The target is the addiction module toxin RelE from the DPANN group.

Target sequence: MKFNVIWSPKSDKQMMRLDKTIRKRIYEKVESIRNNPYNFTKRLFGMELYSLRAGDYRVIMNIRRNVMTIFIVKVGHRKEVYERLEK

Starting nanobody (VHH), numbered sequentially along the chain: AVQLQASGGGFVQPGGSLRLSCAASGFDADTVVLGWFRQAPGKEREFVSAIVWYSGRTYYADSVKGRFTISRDNSKNTVYLQMNSLRAEDTATYYCAAPGFDSGDSDRVTFYWGQGTQVTVSS

This is the structural model for those sequences.
């Protein structure tokens, strides 16, 4: 079963600010986990948010099995990306 | 609150076409994604297509790519799904939905669902 991936406007803007090489790796990593996203991500804070590691970067996503869709919420460097998730 | 009203369903022969409409209100144009989902009897609801309102970026499930086209009309706050080359397996209740991303710095995804419109493809 292959999840669909939808990128939020915020995450699209964040991706466009990244170096081209880093952006390509993140797109490839997200594509690679579409068949089994739960096994390649860590759940955050008891919410429907999950974190995917791509080197020094993290991809924060909402995974909705009932519609087989991953919603990419934001992308950022591991030192910064978890800010504001607890607000 | 986001309000969504889907219309345009009906009966059509295989190979035919229909256009679904979703009138939307109460959304933030900078953050909203509007889309179509469908559910056939006895099956789970599945993704069909979506459009990012701000940028016009579109998404399609593999099963409908090349046959369905999603579009928007900013002046009418309406999203359309043009369905061509319809097949029996396209028979379902179609729902307009807004998997909205919060406009602030919140990372929550909130779903708003409209009422469904029935599409039946049968000879």
């Amino acid at each position: 079963m292959k999840f669909n991936v939808i990128w939020s406007p915020k995450s699209d803007k964040q991706m466009m600010r990244l170096d081209k090489t880093i952006r390509k790796r993140i797109y490839e990593k997200v594509e690679s986990i579409r068949n089994n996203p739960y096994n390649f991500t860590k759940r955050l804070f008891g919410m429907e948010l999950y974190s995917l590691r791509a080197g020094d970067y993290r991809v924060i996503m909402n995974i909705r099995r009932n519609v087989m869709t991953i919603f990419i919420v934001k992308v950022g460097h591991r030192k910064e990306v978890y800010e504001r998730l607890e607000k | 609150a986001v309000q969504l009203q889907a219309s345009g369903g009906g009966f059509v022969q295989p190979g035919g076409s229909l256009r679904l409409s979703c009138a939307a209100s109460g959304f933030d144009a900078d953050t909203v994604v509007l889309g179509w989902f469908r559910q056939a009897p006895g099956k789970e609801r599945e993704f069909v297509s979506a459009i990012v309102w701000y940028s016009g970026r579109t998404y399609y499930a593999d099963s409908v790519k090349g046959r369905f086209t999603i579009s928007r009309d900013n002046s009418k706050n309406t999203v359309y799904l043009q369905m061509n080359s319809l097949r029996a397996e396209d028979t379902a209740t179609y729902y307009c939905a807004a998997p909205g991303f919060d406009s602030g710095d919140s990372d929550r995804v909130t779903f708003y669902w409209g009422q469904g419109t029935q599409v039946t493809v049968s000879s």

All structures and binding effects described here are computed predictions, not measurements.

## Mutant 1: Val52Phe/Phe101Thr

The Val52Phe/Phe101Thr change is predicted to hurt binding. In the starting design, Val52 in CDR2 rests against target Pro9, and Phe101 in CDR3 covers target Ser8 and Phe71. The mutant cannot be placed reliably on the target. Crowding at 52 and loss of the ring at 101 are both plausible causes, but their effects cannot be separated.

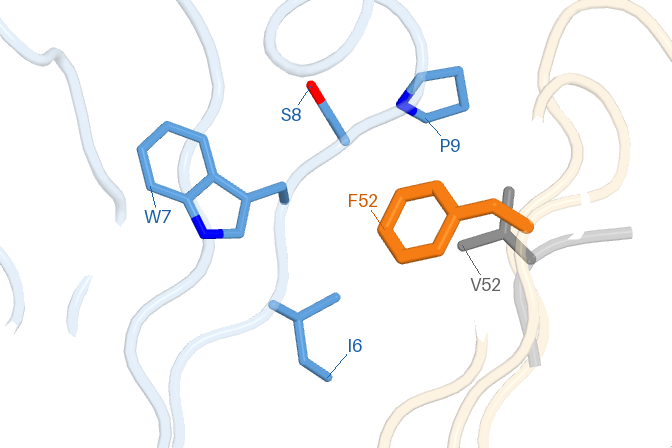
Val52Phe near target Ile6, Trp7, Ser8 and Pro9, with the old side chain gray, the new one orange and target residues blue. Here and below, any dashes link polar atoms that lie close in one sampled model; the text follows the consensus of the predictions, so the two can differ.

## Mutant 2: Arg57Ser

Relative to the running best, still the starting design, Arg57Ser weakens the predicted interaction. Arg57 in CDR2 forms a salt bridge with target Asp12. Serine is short and uncharged, so it probably leaves this patch uncovered, though the modelled complex is too uncertain to confirm that.

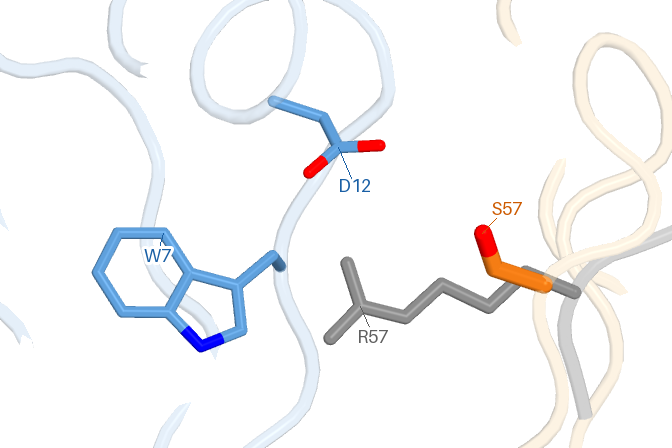
Arg57Ser beside target Trp7 and Asp12.

## Mutant 3: Tyr59Arg

Tyr59Arg is predicted to underperform the running best. Tyr59 in CDR2 lies against target Val5 and Ile6 and hydrogen bonds to the backbone of target Trp7. No dependable binding geometry emerges for the mutant, but a flexible, charged chain seems a poor replacement for a flat ring here.

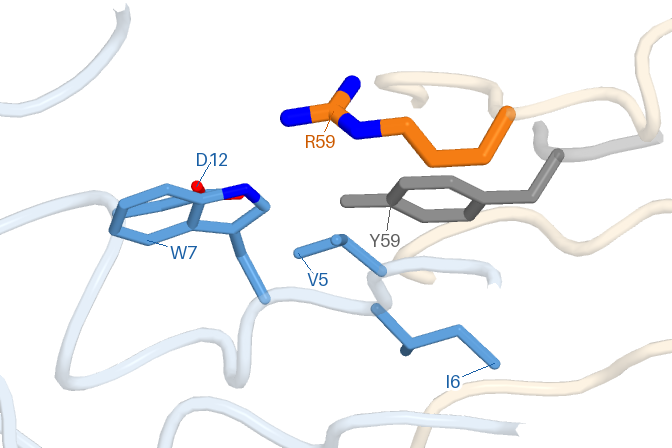
Tyr59Arg with target Val5, Ile6, Trp7 and Asp12.

## Mutant 4: Tyr59Ala

Grafting Tyr59Ala onto the running best loosens its predicted grip, and the placement is again uncertain. Alanine removes the ring and hydroxyl without adding a charge, which suggests that losing tyrosine is costly in itself. The starting design stays.

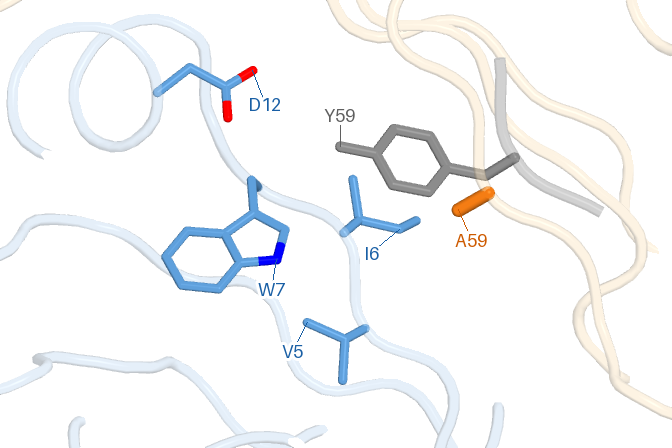
Tyr59Ala near target Val5, Ile6, Trp7 and Asp12.

## Mutant 5: Pro99Ile

The Pro99Ile change helps predicted binding greatly. Pro99 in CDR3 only grazes target Phe71, whereas isoleucine packs against the ring, while binder Val109 loses its contact with it. The branched hydrocarbon probably covers this aromatic surface better, and removing proline may also relax the loop. Pro99Ile is carried forward.

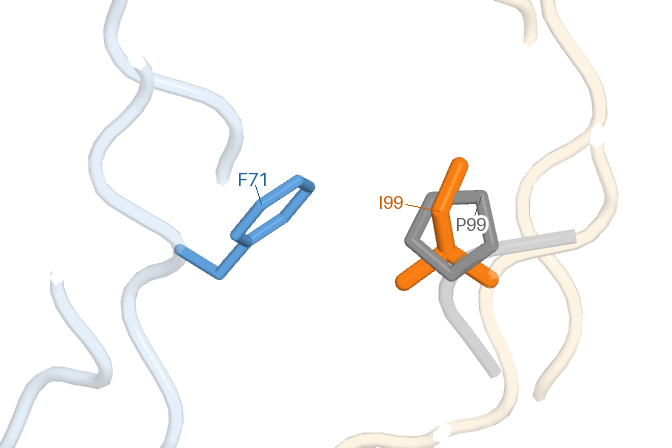
Pro99Ile next to target Phe71.

## Mutant 6: Asp105Glu

Asp105Glu makes the modelled interaction neither stronger nor weaker. In the new running best, Asp105 in CDR3 sits near the like charge of target Glu86. Glutamate makes a backbone hydrogen bond with target Arg84, and binder Asp107 gains a salt bridge to target Lys10. These contacts bring no clear benefit, so Asp105 stays.

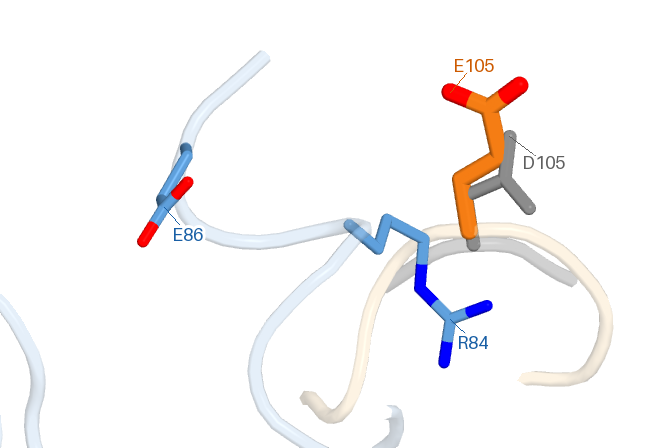
Asp105Glu with target Arg84 and Glu86.

## Mutant 7: Ile99Tyr/Val109Tyr

Ile99Tyr/Val109Tyr falls far short of the running best in predicted binding. Tyr99 contacts target Asn62 and Phe71. Tyr109, also in CDR3, reaches target Ser8 and Val73, giving up valine's packing on target Asn62 and its backbone hydrogen bond to target Arg64. Binder Phe101 loses target Ser8 and Phe71, so the two added rings may be crowding out an existing one.

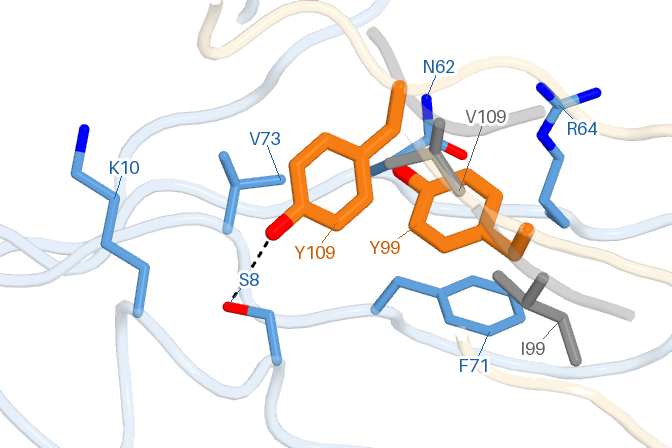
Ile99Tyr/Val109Tyr among target Ser8, Asn62, Arg64, Phe71 and Val73.

## Mutant 8: Asp105Phe

Adding Asp105Phe to the running best leaves its predicted grip about the same. Phenylalanine removes the negative charge near target Glu86 and leans on target Arg84. With an acid and an aromatic faring alike, this position appears to contribute little, and the substitution is not kept.

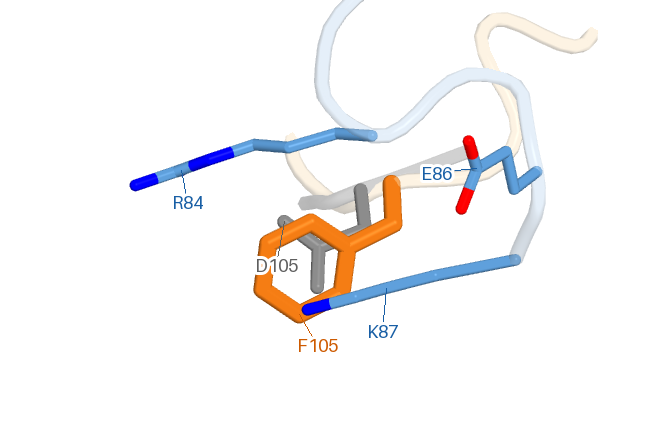
Asp105Phe near target Arg84, Glu86 and Lys87.

## Mutant 9: Asp30Ser

The Asp30Ser change is neutral for computed binding. Either side chain at this CDR1 position only brushes target Pro9, so there is probably little to gain or lose. The bridge from binder Asp107 to target Lys10 appears again without an evident advantage. Asp30 stays.

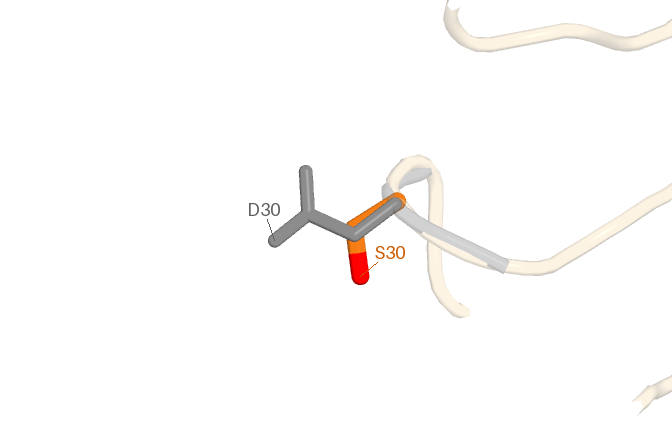
Asp30Ser, with no target residue close enough to be drawn.

## Mutant 10: Tyr59Ile

Relative to the running best, Tyr59Ile makes the predicted interaction much weaker. Tyrosine here packs along target Val5, Ile6 and Trp7 and bonds to the Trp7 backbone, while isoleucine scarcely reaches Val5. Hydrophobicity alone seems insufficient without tyrosine's reach and hydroxyl, so Tyr59 is retained.

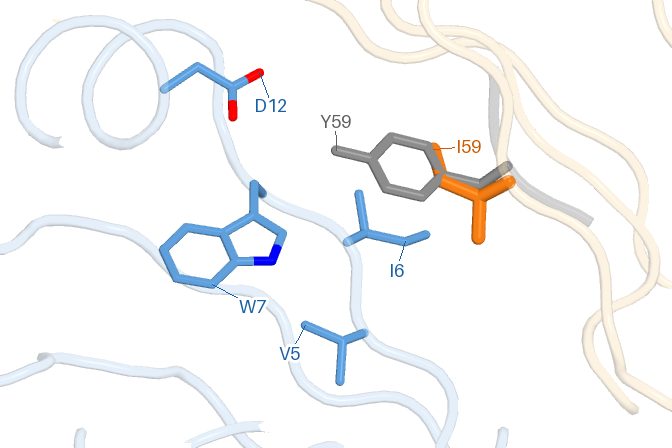
Tyr59Ile beside target Val5, Ile6, Trp7 and Asp12.

## Mutant 11: Tyr54Ser

Tyr54Ser is predicted to outperform the running best. Tyr54 in CDR2 lies against target Lys13, whereas serine makes only a glancing contact with target Pro9. Binder Asp107 gains the bridge to target Lys10, but that also happens in neutral and weaker mutants, so the contacts do not explain the gain. Tyr54Ser is carried forward with Pro99Ile.

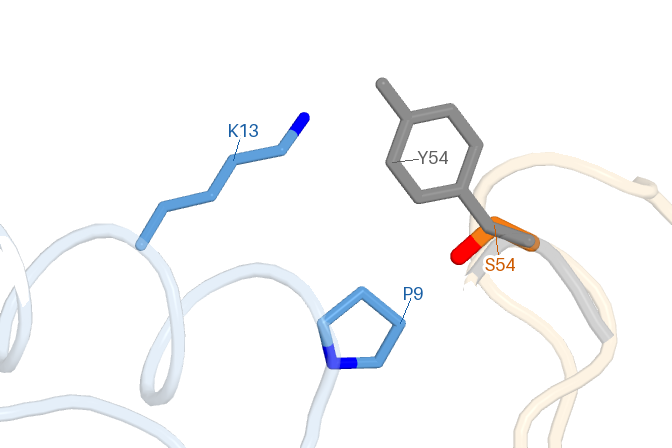
Tyr54Ser with target Pro9 and Lys13.

## Mutant 12: Val52Ile

Putting Val52Ile into the running best loosens its modelled grip. Both residues touch target Pro9, but the surroundings shift. Despite some new contacts, such as binder Phe101 with target Pro9, binder Val33 loses target Ile6 and binder Tyr59 loses target Val5. The extra bulk may nudge the nanobody off that strand, and the substitution is dropped.

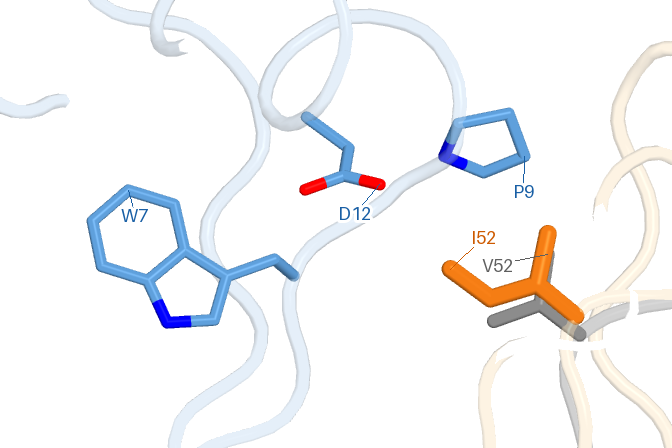
Val52Ile near target Trp7, Pro9 and Asp12.

## Mutant 13: Tyr59Leu/Val109Glu

The Tyr59Leu/Val109Glu change is expected to hurt binding badly. Leu59 keeps only target Ile6 and loses the backbone hydrogen bond. Glu109 hydrogen bonds to target Asn62 and pairs with target Arg64, but binder Phe111 loses that arginine and binder Asp107 loses its bridge to target Lys74. Earlier mutants make the loss of Tyr59 a likely contributor, while the effect of Glu109 alone is unknown.

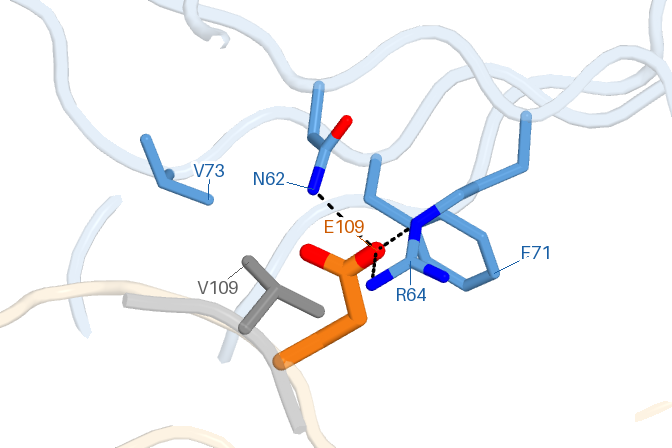
Val109Glu among target Asn62, Arg64, Phe71 and Val73.

## Mutant 14: Val52Thr/Phe111Ile

Compared with the running best, Val52Thr/Phe111Ile strengthens the predicted interaction. Threonine, similar in size to valine, stays on target Pro9, and Ile111 in CDR3 keeps the contacts with target Arg64 and Phe71. Binder Arg57, Phe101 and Val109 gain packing on target Trp7, Pro9 and Phe71 respectively, while the bridge to target Lys10 disappears. The loops may settle more closely, though neither substitution can be credited alone. Both are carried forward.

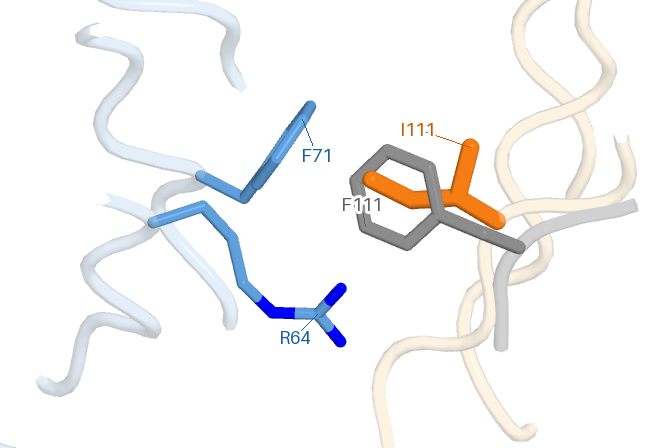
Phe111Ile beside target Arg64 and Phe71.

## Mutant 15: Asp107Arg

Asp107Arg roughly matches the running best in predicted binding. Asp107 in CDR3 touches target Leu49, Val73 and Lys74, forming a salt bridge with the lysine. Arginine instead reaches target Leu85 and Lys87 and hydrogen bonds to the latter's backbone. One set of contacts apparently compensates for the other, and Asp107 stays.

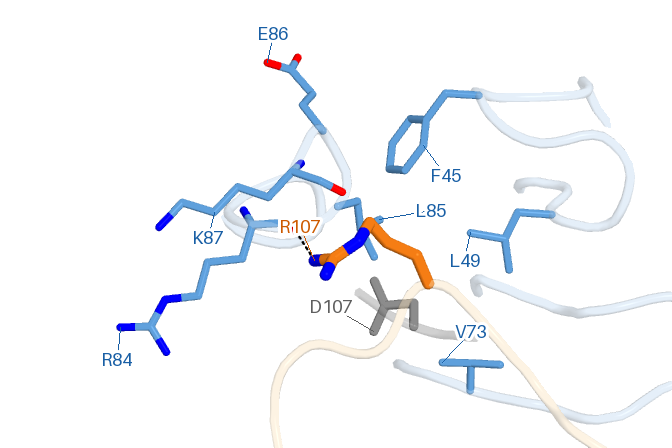
Asp107Arg with target Leu49, Val73, Leu85 and Lys87 among the surrounding residues.

## Mutant 16: Arg57Phe

Grafting Arg57Phe onto the running best leaves its predicted grip essentially unchanged. Arginine lies on target Trp7 and pairs with target Asp12. Phenylalanine finds no lasting contact, and binder Thr52 loses target Pro9. The contacts do not explain the tie, but it suggests that the salt bridge is dispensable in this background. Arg57 is retained.

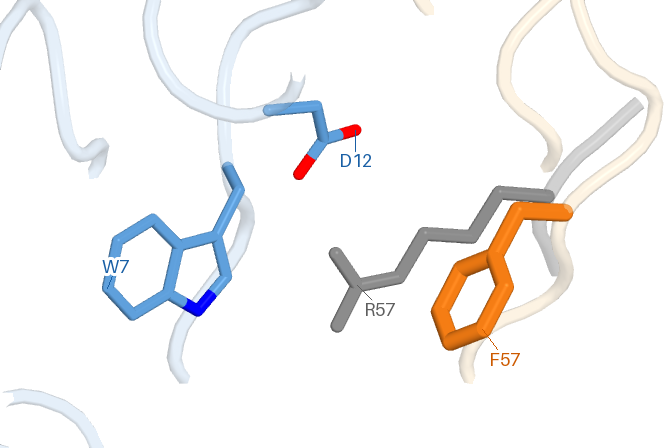
Arg57Phe near target Trp7 and Asp12.

## What this target wants from a binder

The best design overall is mutant 14, which carries Val52Thr/Tyr54Ser/Pro99Ile/Phe111Ile. Its predicted binding is far better than that of the starting design, and its interface is modelled with confidence.

Final sequence: AVQLQASGGGFVQPGGSLRLSCAASGFDADTVVLGWFRQAPGKEREFVSAITWSSGRTYYADSVKGRFTISRDNSKNTVYLQMNSLRAEDTATYYCAAIGFDSGDSDRVTIYWGQGTQVTVSS

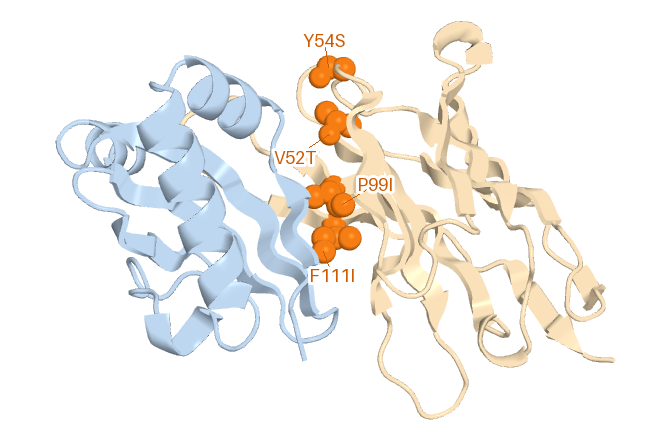
The final complex, with the target pale blue, the binder pale orange and side chains that differ from the start as orange spheres.

The predictions favor close, mostly hydrophobic coverage of two patches on the target's strands. Along target Val5 to Trp7, binder position 59 wants tyrosine, which combines packing with a hydrogen bond to the backbone. Around target Phe71, isoleucine at binder position 99 gives the clearest single gain. Binder Phe101, Val109 and Ile111 surround the same ring, and the Val109 backbone bonds to target Arg64. Binder Val33 and Phe47 also cover target Ile6, and binder Phe37 and Trp113 cover target Val67, although none of these is varied.

In CDR2, the predictions favor a compact residue such as valine or threonine at 52, and serine over tyrosine at 54. Arginine is a reasonable choice at 57, where serine does worse in the starting design and phenylalanine ties in the final one. Binder positions 30, 105 and 107 tolerate the charge changes tried.

The things to avoid are replacing Tyr59, adding bulk at 52 and putting tyrosines at both 99 and 109. An extra salt bridge is not, by itself, a reliable sign of better predicted binding.